# Mutating a minibinder against a TetR/AcrR family regulator

The target is a TetR/AcrR family transcriptional regulator from Actinomycetes.

Target sequence: MGRPRGFDEATVVRSAAELFSTRSYDGISMDDLVTHLGVHRNSLYKTFGSKRGLYQAALRWSLEHHVAPLVDRVAGAGDLAEALRVAVGEPAAEAGLNLLLMAAVERAPVDPEVADQLAPVLAAFDQAARAAAGRHAEHDGGGGGRGGGGEDGGEDGVALALTATILGLRLRARAGASGANIDQAGAALAHRLTHHV

Starting binder: MDKKEIKKFFKEELEPFAEYLTEIKKKKYLERHPDKKAGSDEYLERFVKLTRKEIKEDLDDLVKLPNDLPEFFKYMENYQLNF

The predicted pose of the binder on its target:
């Protein structure tokens, strides 16, 4: 009794984030959202303003609840292999990275508000990757690799490469690559980066 | 003007209004991407085309709602239009 079932904004946003992580934005109609979320169409417009507004809320929720914790775990990884395993091998990271990837590919190029949502998250990922790369070099006795100059260019390049690899491995998994192959690729790359840092 | 008159007006003027809202989004896009990303006319054309389509679908839905003008005004806030 009491309130009609179905409209708790937090639940609606989380459920929308799940849907948008598995299907393309353009492939989900307002009718699909009404059906999947179990809410009236006018409630979605009243609360979120549009399908686009609901998407942005769902993306924000996913970045805060799935991706930000992942970034923290990558930042705390003891080496590059651990960072790669954390980012692509855990089920908890999957939905968040899937939505991040979908947003980057299909929405950010055409929606500047989505691009603005993603930019600080990708920068945070790069920072976390840089931290893991620094610890990786210390673990493997990397004190002899001072290239001169005192620049962070090597760590910046490794960080960008690691971030790109995490997203690329997520894309391969989404396209059907096995988890074992993803783990092997991560370990092989971590090994090679040890010899260049 | 009551809610029925406002709703009827926008239903009859849906296409011109959708173009107006599209131009607002286009201007915001260009402000956020002045030189670095404005080098591709195909990108801007795709953005405008998709934005127009989305706005028309939203407006079509909103004018079909049974006199729920609050949802319409909430939608207009996304374009910084206040009535």
């Amino acid at each position: 009794m009491g309130r009609p079932r179905g409209f708790d904004e937090a639940t609606v946003v989380r459920s929308a984030a799940e849907l948008f992580s598995t299907r393309s934005y353009d492939g989900i109609s307002m009718d699909d959202l009404v059906t999947h979320l179990g809410v009236h169409r006018n409630s979605l417009y009243k609360t979120f303003g549009s399908k686009r507004g609901l998407y942005q809320a769902a993306l924000r929720w996913s970045l805060e609840h799935h991706v930000a914790p992942l970034v923290d775990r990558v930042a705390g990884a003891g080496d590059l292999a651990e960072a790669l395993r954390v980012a692509v091998g855990e089920p908890a990271a999957e939905a968040g990275l899937n939505l991040l990837l979908m947003a980057a590919v299909e929405r950010a190029p055409v929606d500047p508000e989505v691009a603005d949502q993603l930019a600080p998250v990708l920068a945070a990922f790069d920072q976390a990757a840089r931290a893991a790369a620094g610890r990786h070099a210390e673990h493997d006795g990397g004190g002899g690799g001072r290239g001169g100059g005192g620049e962070d260019g090597g760590e910046d390049g490794v960080a960008l490469a690691l971030t790109a690899t995490i997203l690329g491995l997520r894309l391969r998994a989404r396209a059907g690559a096995s988890g074992a192959n993803i783990d092997q690729a991560g370990a092989a790359l971590a090994h090679r980066l040890t010899h260049h840092v | 003007m009551d809610k029925k008159e406002i709703k009827k007006f926008f239903k009859e003027e849906l296409e011109p209004f959708a173009e107006y809202l599209t131009e607002i989004k286009k201007k915001k896009y260009l402000e956020r991407h002045p030189d670095k990303k404005a080098g591709s006319d195909e990108y801007l054309e795709r953005f405008v085309k998709l934005t127009r389509k989305e706005i028309k679908e939203d407006l079509d839905d909103l004018v079909k709602l049974p006199n729920d003008l609050p949802e319409f005004f909430k939608y207009m806030e996304n374009y910084q239009l206040n009535f």

All structures and binding outcomes here come from computation rather than experiment.

## Helix 2 and the target's Val110 loop

The first mutant puts alanine in place of the binder's Leu50 and isoleucine in place of Leu62. Neither leucine has an assignable partner, since the starting design has no reliable docking position. What the pair does is greatly boost predicted binding, and this becomes the running best. Ala50 rests on the target's Val110 and Ile62 on its Tyr45. Either or both may help helix 2 settle.

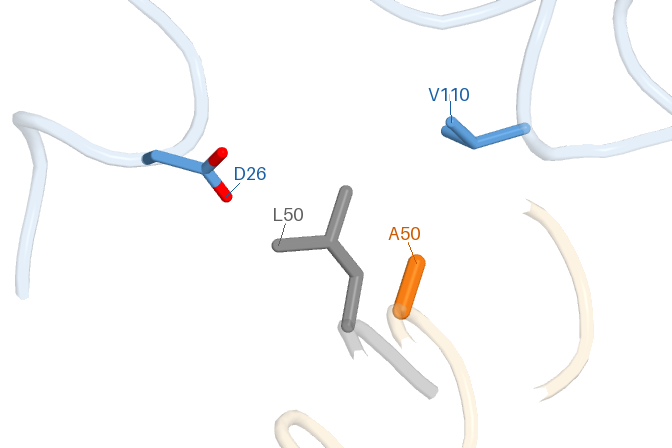
Alanine in place of Leu50 with target Asp26 and Val110; close-ups show old side chains gray, new ones orange and target residues blue. Throughout, dashed lines are the polar contacts of just the one model drawn; the text counts only contacts that most of the models share.

Next come valine in place of Phe47, which lies against target Val110 and Pro112, and leucine in place of Lys53, which grazes target Asp26. There is reason to expect weaker binding. Val47 keeps those partners, Leu53 has none, and binder Tyr43 loses part of its hold on the loop. The smaller valine may support that region less well.

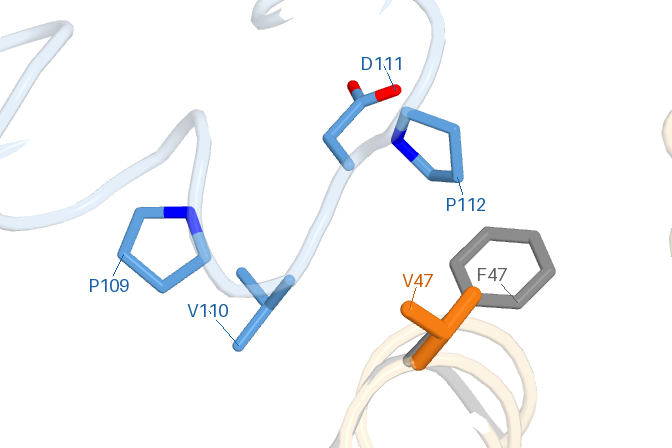
Valine in place of Phe47, with target Pro109, Val110, Asp111 and Pro112.

Isoleucine goes in place of both Ala50, on target Val110, and Asp61, which forms a salt bridge with target Arg41 and a hydrogen bond with target Tyr45. Predicted binding worsens sharply, and the docking becomes uncertain. Isoleucine cannot make Asp61's polar bonds, though crowding at position 50 could also contribute.

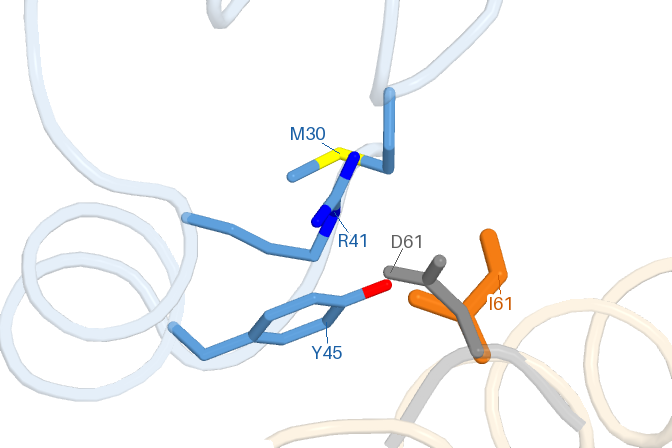
Isoleucine in place of Asp61, with target Met30, Arg41 and Tyr45.

This mutant has isoleucine in place of Tyr43 and leucine in place of Glu54. Tyr43 lies along the target loop, hydrogen-bonding to the backbone of Ala108 and Asp111, while Glu54 touches target Tyr25 and pairs with target Arg107. The mutant is predicted to bind far worse than the running best, with no dependable placement. Both replacements remove polar groups that probably anchor the helix.

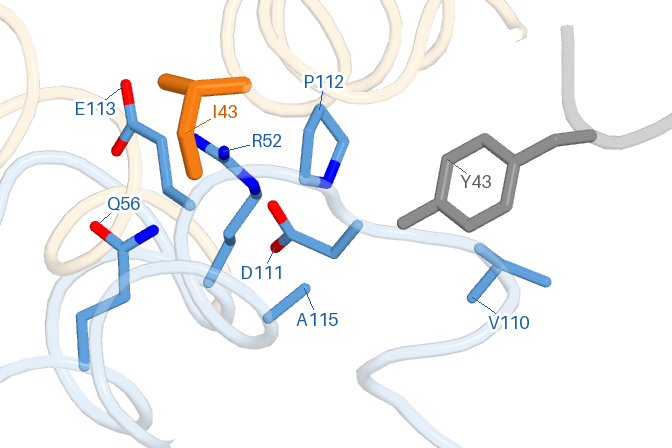
Isoleucine in place of Tyr43, overlaid on the earlier pose, with target Arg52, Val110, Asp111 and Pro112 among the residues drawn.

Histidine goes in place of Arg46, which hydrogen-bonds to the backbone of target Pro109, and proline in place of Asp58, which brushes target Tyr45, Ser50 and Lys51. With these mutations, modelled binding goes down steeply and no trustworthy complex emerges. Histidine lacks arginine's reach, and proline may disrupt helix 2.

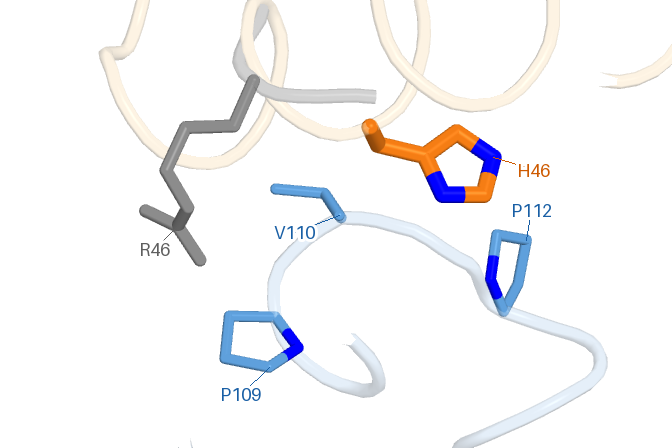
Histidine in place of Arg46, overlaid on the earlier pose, with target Pro109, Val110 and Pro112.

Now arginine stands in place of the loop-bound Tyr43, and glutamate in place of Lys64, which has no regular partner. Against the running best, the computed outcome is negative. Neither new residue holds the target, and binder Arg46 loses its backbone bond. Contacts gained at target Pro112 and Tyr45 apparently do not compensate.

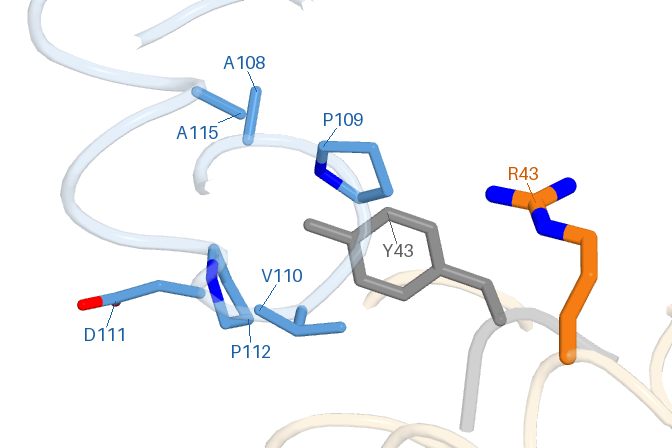
Arginine in place of Tyr43, with target residues Ala108 to Pro112 and Ala115.

## Helices 1 and 2 around the target's Pro112

Arginine in place of Tyr43 returns, with lysine in place of Arg32, the salt-bridge partner of target Asp116. Together they reduce predicted binding. Lys32 keeps the bridge and Arg43 reaches the backbone of target Ala108, but the ring's packing and binder Arg46's bond are gone. A hydrogen-bond donor alone seems a poor substitute for tyrosine.

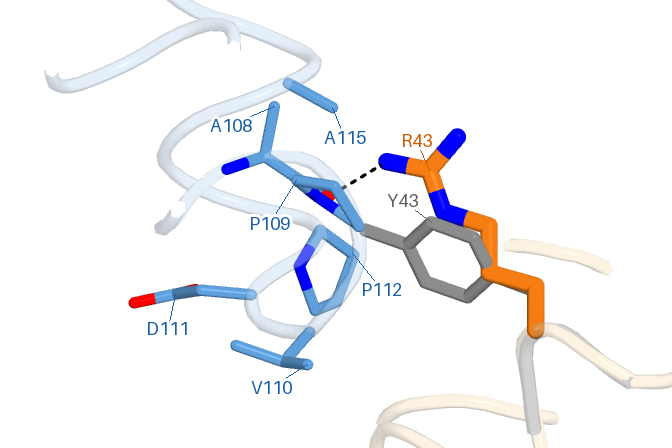
Arginine in place of Tyr43, beside target Ala108, Pro109, Val110, Asp111, Pro112 and Ala115.

Lysine in place of Arg32 now accompanies histidine in place of Tyr29, whose ring sits on target Pro112. Binding is expected to be weaker. His29 only skims target Glu113, Lys32 has no lasting partner, and binder Tyr43 loosens. Because Lys32 keeps its bridge in the previous mutant, losing the ring against proline may be what unsettles this region.

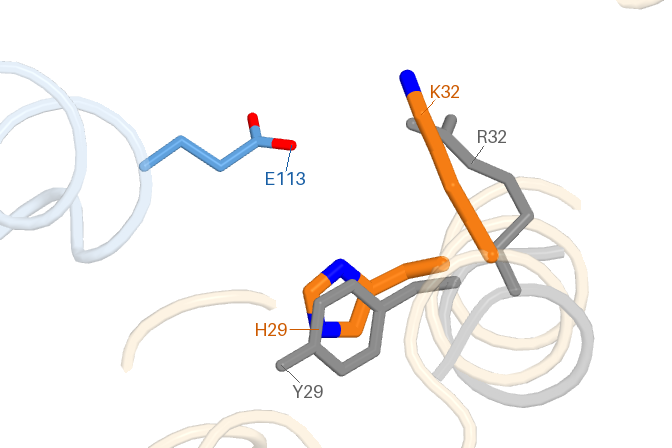
Lysine in place of Arg32 and histidine in place of Tyr29, with target Glu113 and the old binder overlaid on the new pose.

Isoleucine in place of Arg46, the partner of target Pro109, comes with glutamine in place of Asn78, which lightly touches target Gly49 and Ser50. Predicted binding worsens greatly, leaving the complex ill-defined. Isoleucine's side chain cannot donate a hydrogen bond, a likely cost, although Gln78's share is unknown.

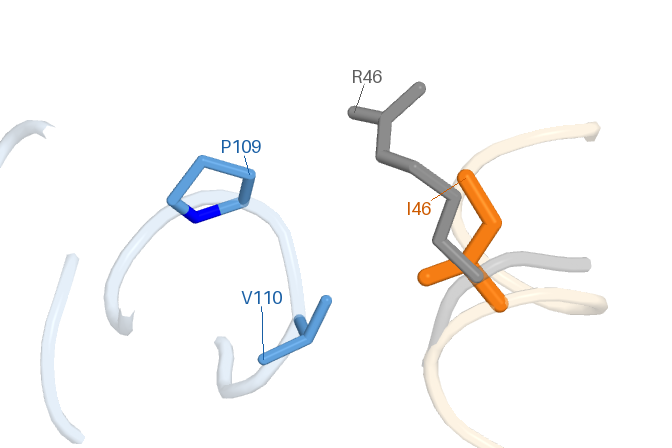
Isoleucine in place of Arg46, with target Pro109 and Val110.

Another mutant pairs arginine in place of Tyr43 with leucine in place of Ala50, both at the target's Val110 loop. It is a worse predicted binder than the running best. Arg43 finds no stable contact, and binder Arg46 again lets go of target Pro109. Leu50 does rest on target Val110, so a larger residue can fit there, and the recurring arginine is the likelier problem.

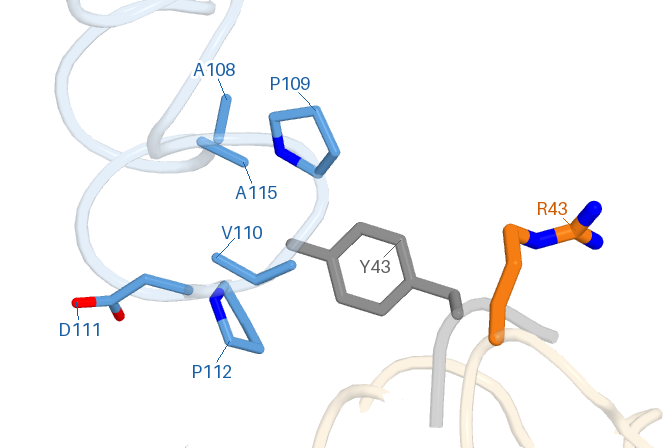
Arginine in place of Tyr43, with the target's Ala108 to Pro112 stretch and Ala115.

## The target's charged patches and the neighboring loop

Three mutations come together: valine in place of Arg32, lysine in place of Asp61 and glutamine in place of Lys74. The old residues meet target Asp116, Arg41 with Tyr45, and Lys46, respectively. Modelled binding falls a long way, and the binder has no convincing position. Val32 cannot form a salt bridge, and Lys61 would bring positive charge toward target Arg41; either could hurt.

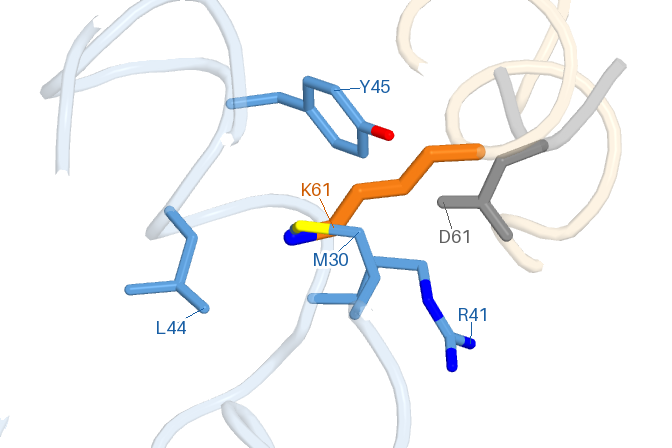
Lysine in place of Asp61, overlaid on the earlier pose, with target Met30, Arg41, Leu44 and Tyr45.

Arginine goes in place of Glu54, the partner of target Arg107, and phenylalanine in place of Leu65, which leans on target Arg41. The computed result is strongly negative for binding, with the docking unresolved. Charge reversal beside target Arg107 is a plausible cause, and the rigid phenyl ring may also fit poorly.

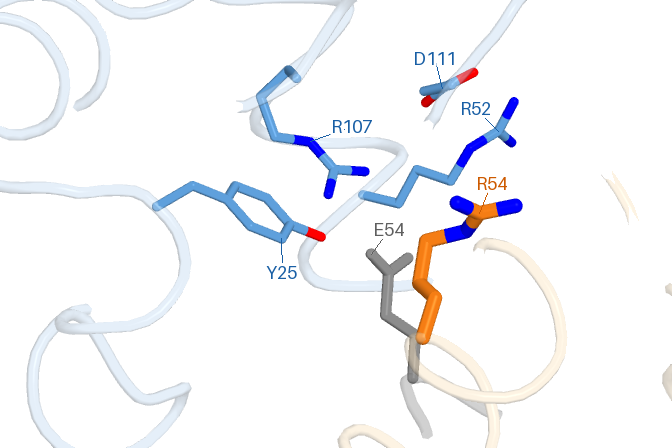
Arginine in place of Glu54, with target Tyr25, Arg52, Arg107 and Asp111.

Glutamate goes in place of Asp61, which bonds to target Arg41 and Tyr45, and leucine in place of Lys74, on target Lys46. The effect is to reduce predicted binding. Leu74 keeps its partner. Glu61 keeps the salt bridge and touches target Met30 but loses Tyr45, suggesting that length matters here as well as charge.

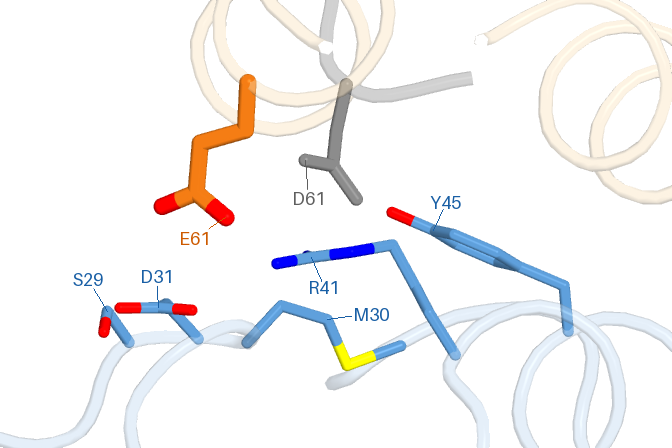
Glutamate in place of Asp61, with target Ser29, Met30, Asp31, Arg41 and Tyr45.

Histidine in place of the loop-bound Tyr43 is combined with lysine in place of Asn78, at the edge of target Gly49 and Ser50. Much weaker binding is expected, and no clear docking survives. Histidine may be too short to reach the backbone that tyrosine bonds to, but Lys78 could share responsibility.

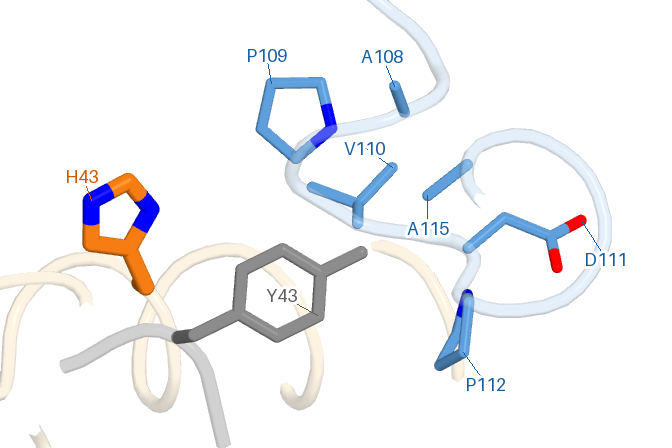
Histidine in place of Tyr43, with target residues Ala108 to Pro112 and Ala115.

## Around the target's Tyr45 and Tyr25

Methionine goes in place of Leu65, on target Arg41, and isoleucine in place of Gln80, which has no consistent contact. Predicted binding improves, and both mutations enter the running best. Met65 touches target Arg41 and Tyr45, while Ile80 stays off the target. Helix 3 trades contacts: binder Glu71 and Lys74 let go, while Tyr75, Asn78 and Asn82 engage target Asn42, Tyr45 and Gly49. Flexible methionine may suit this surface better than leucine or phenylalanine, though Ile80 could act indirectly.

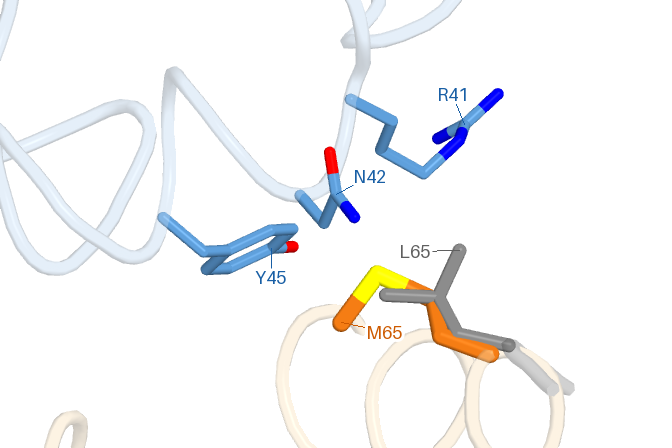
Methionine in place of Leu65, with target Arg41, Asn42 and Tyr45.

This mutant has tyrosine in place of His33, lysine in place of Asp41 and aspartate in place of Glu54. Of the old residues, only Glu54 engages the target, at Tyr25 and Arg107. The mutant is predicted to bind better and becomes the running best. Tyr33 rests on target Pro112 and hydrogen-bonds to target Asp116. Asp54 keeps the salt bridge and adds a hydrogen bond to target Tyr25, despite the like charge of target Asp26 nearby. Lys41 makes no lasting contact, and binder Glu57 gains a bridge to target Lys51. The new bonds plausibly help, but no mutation is tested alone.

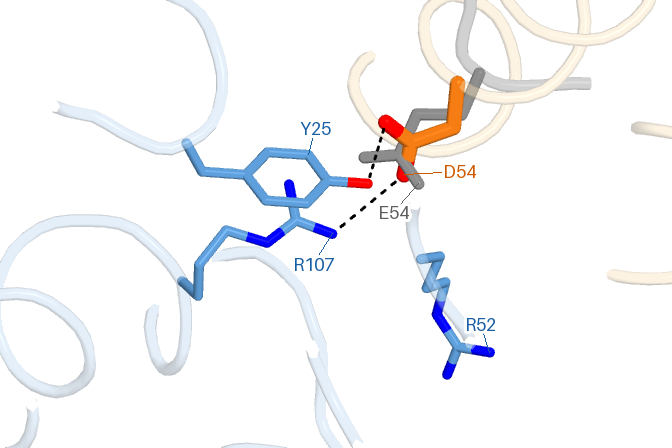
Aspartate in place of Glu54, with target Tyr25, Arg52 and Arg107.

Glutamate goes in place of Tyr20, which has no steady partner, and phenylalanine in place of Tyr79, which grazes target Tyr45, Gly49 and Ser50. Modelled binding goes down. Glu20 remains unengaged, Phe79 settles on target Ser50, and binder Lys53 gains a bridge to target Asp26. These contacts do not explain the decline.

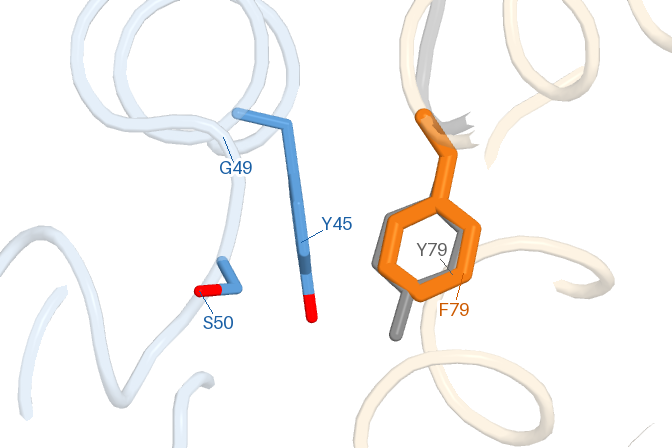
Phenylalanine in place of Tyr79, with target Tyr45, Gly49 and Ser50.

## The whole interface

The overall best carries Tyr33, Lys41, Ala50, Asp54, Ile62, Met65 and Ile80. It has a confidently modelled interface and is predicted to bind far better than the start.

Final binder: MDKKEIKKFFKEELEPFAEYLTEIKKKKYLERYPDKKAGSKEYLERFVKATRKDIKEDLDDIVKMPNDLPEFFKYMENYILNF

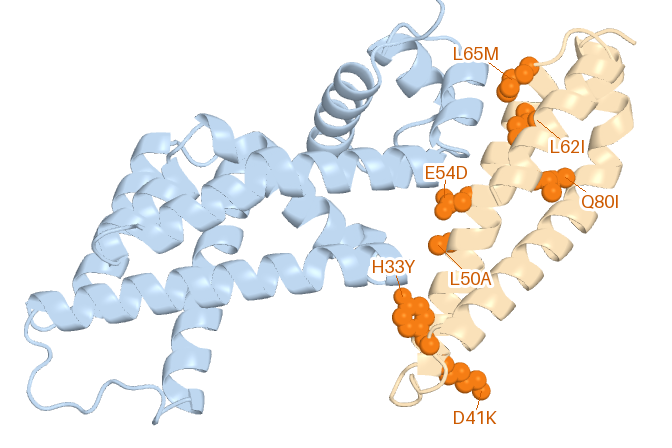
The final complex, with the target pale blue, the binder pale orange and side chains that differ from the start as orange spheres.

Since mutations always come in groups, preferences at single positions are inferences. Around the target's Pro109 to Pro112 loop, the predictions favor binder aromatics at 29, 33, 43 and 47, with Tyr43 and Arg46 bonding to the backbone and alanine at 50 against Val110. They favor short acids at binder positions 54 and 61, each pairing with a target arginine and hydrogen-bonding to a target tyrosine: Arg107 and Tyr25 for the first, Arg41 and Tyr45 for the second. Beside target Tyr45, they favor nonpolar Ile62 and flexible Met65.

The changes to avoid, on these predictions, are replacing the binder's Tyr43 or Arg46, removing or reversing the charge at 54 or 61, lengthening Asp61, and putting proline into helix 2.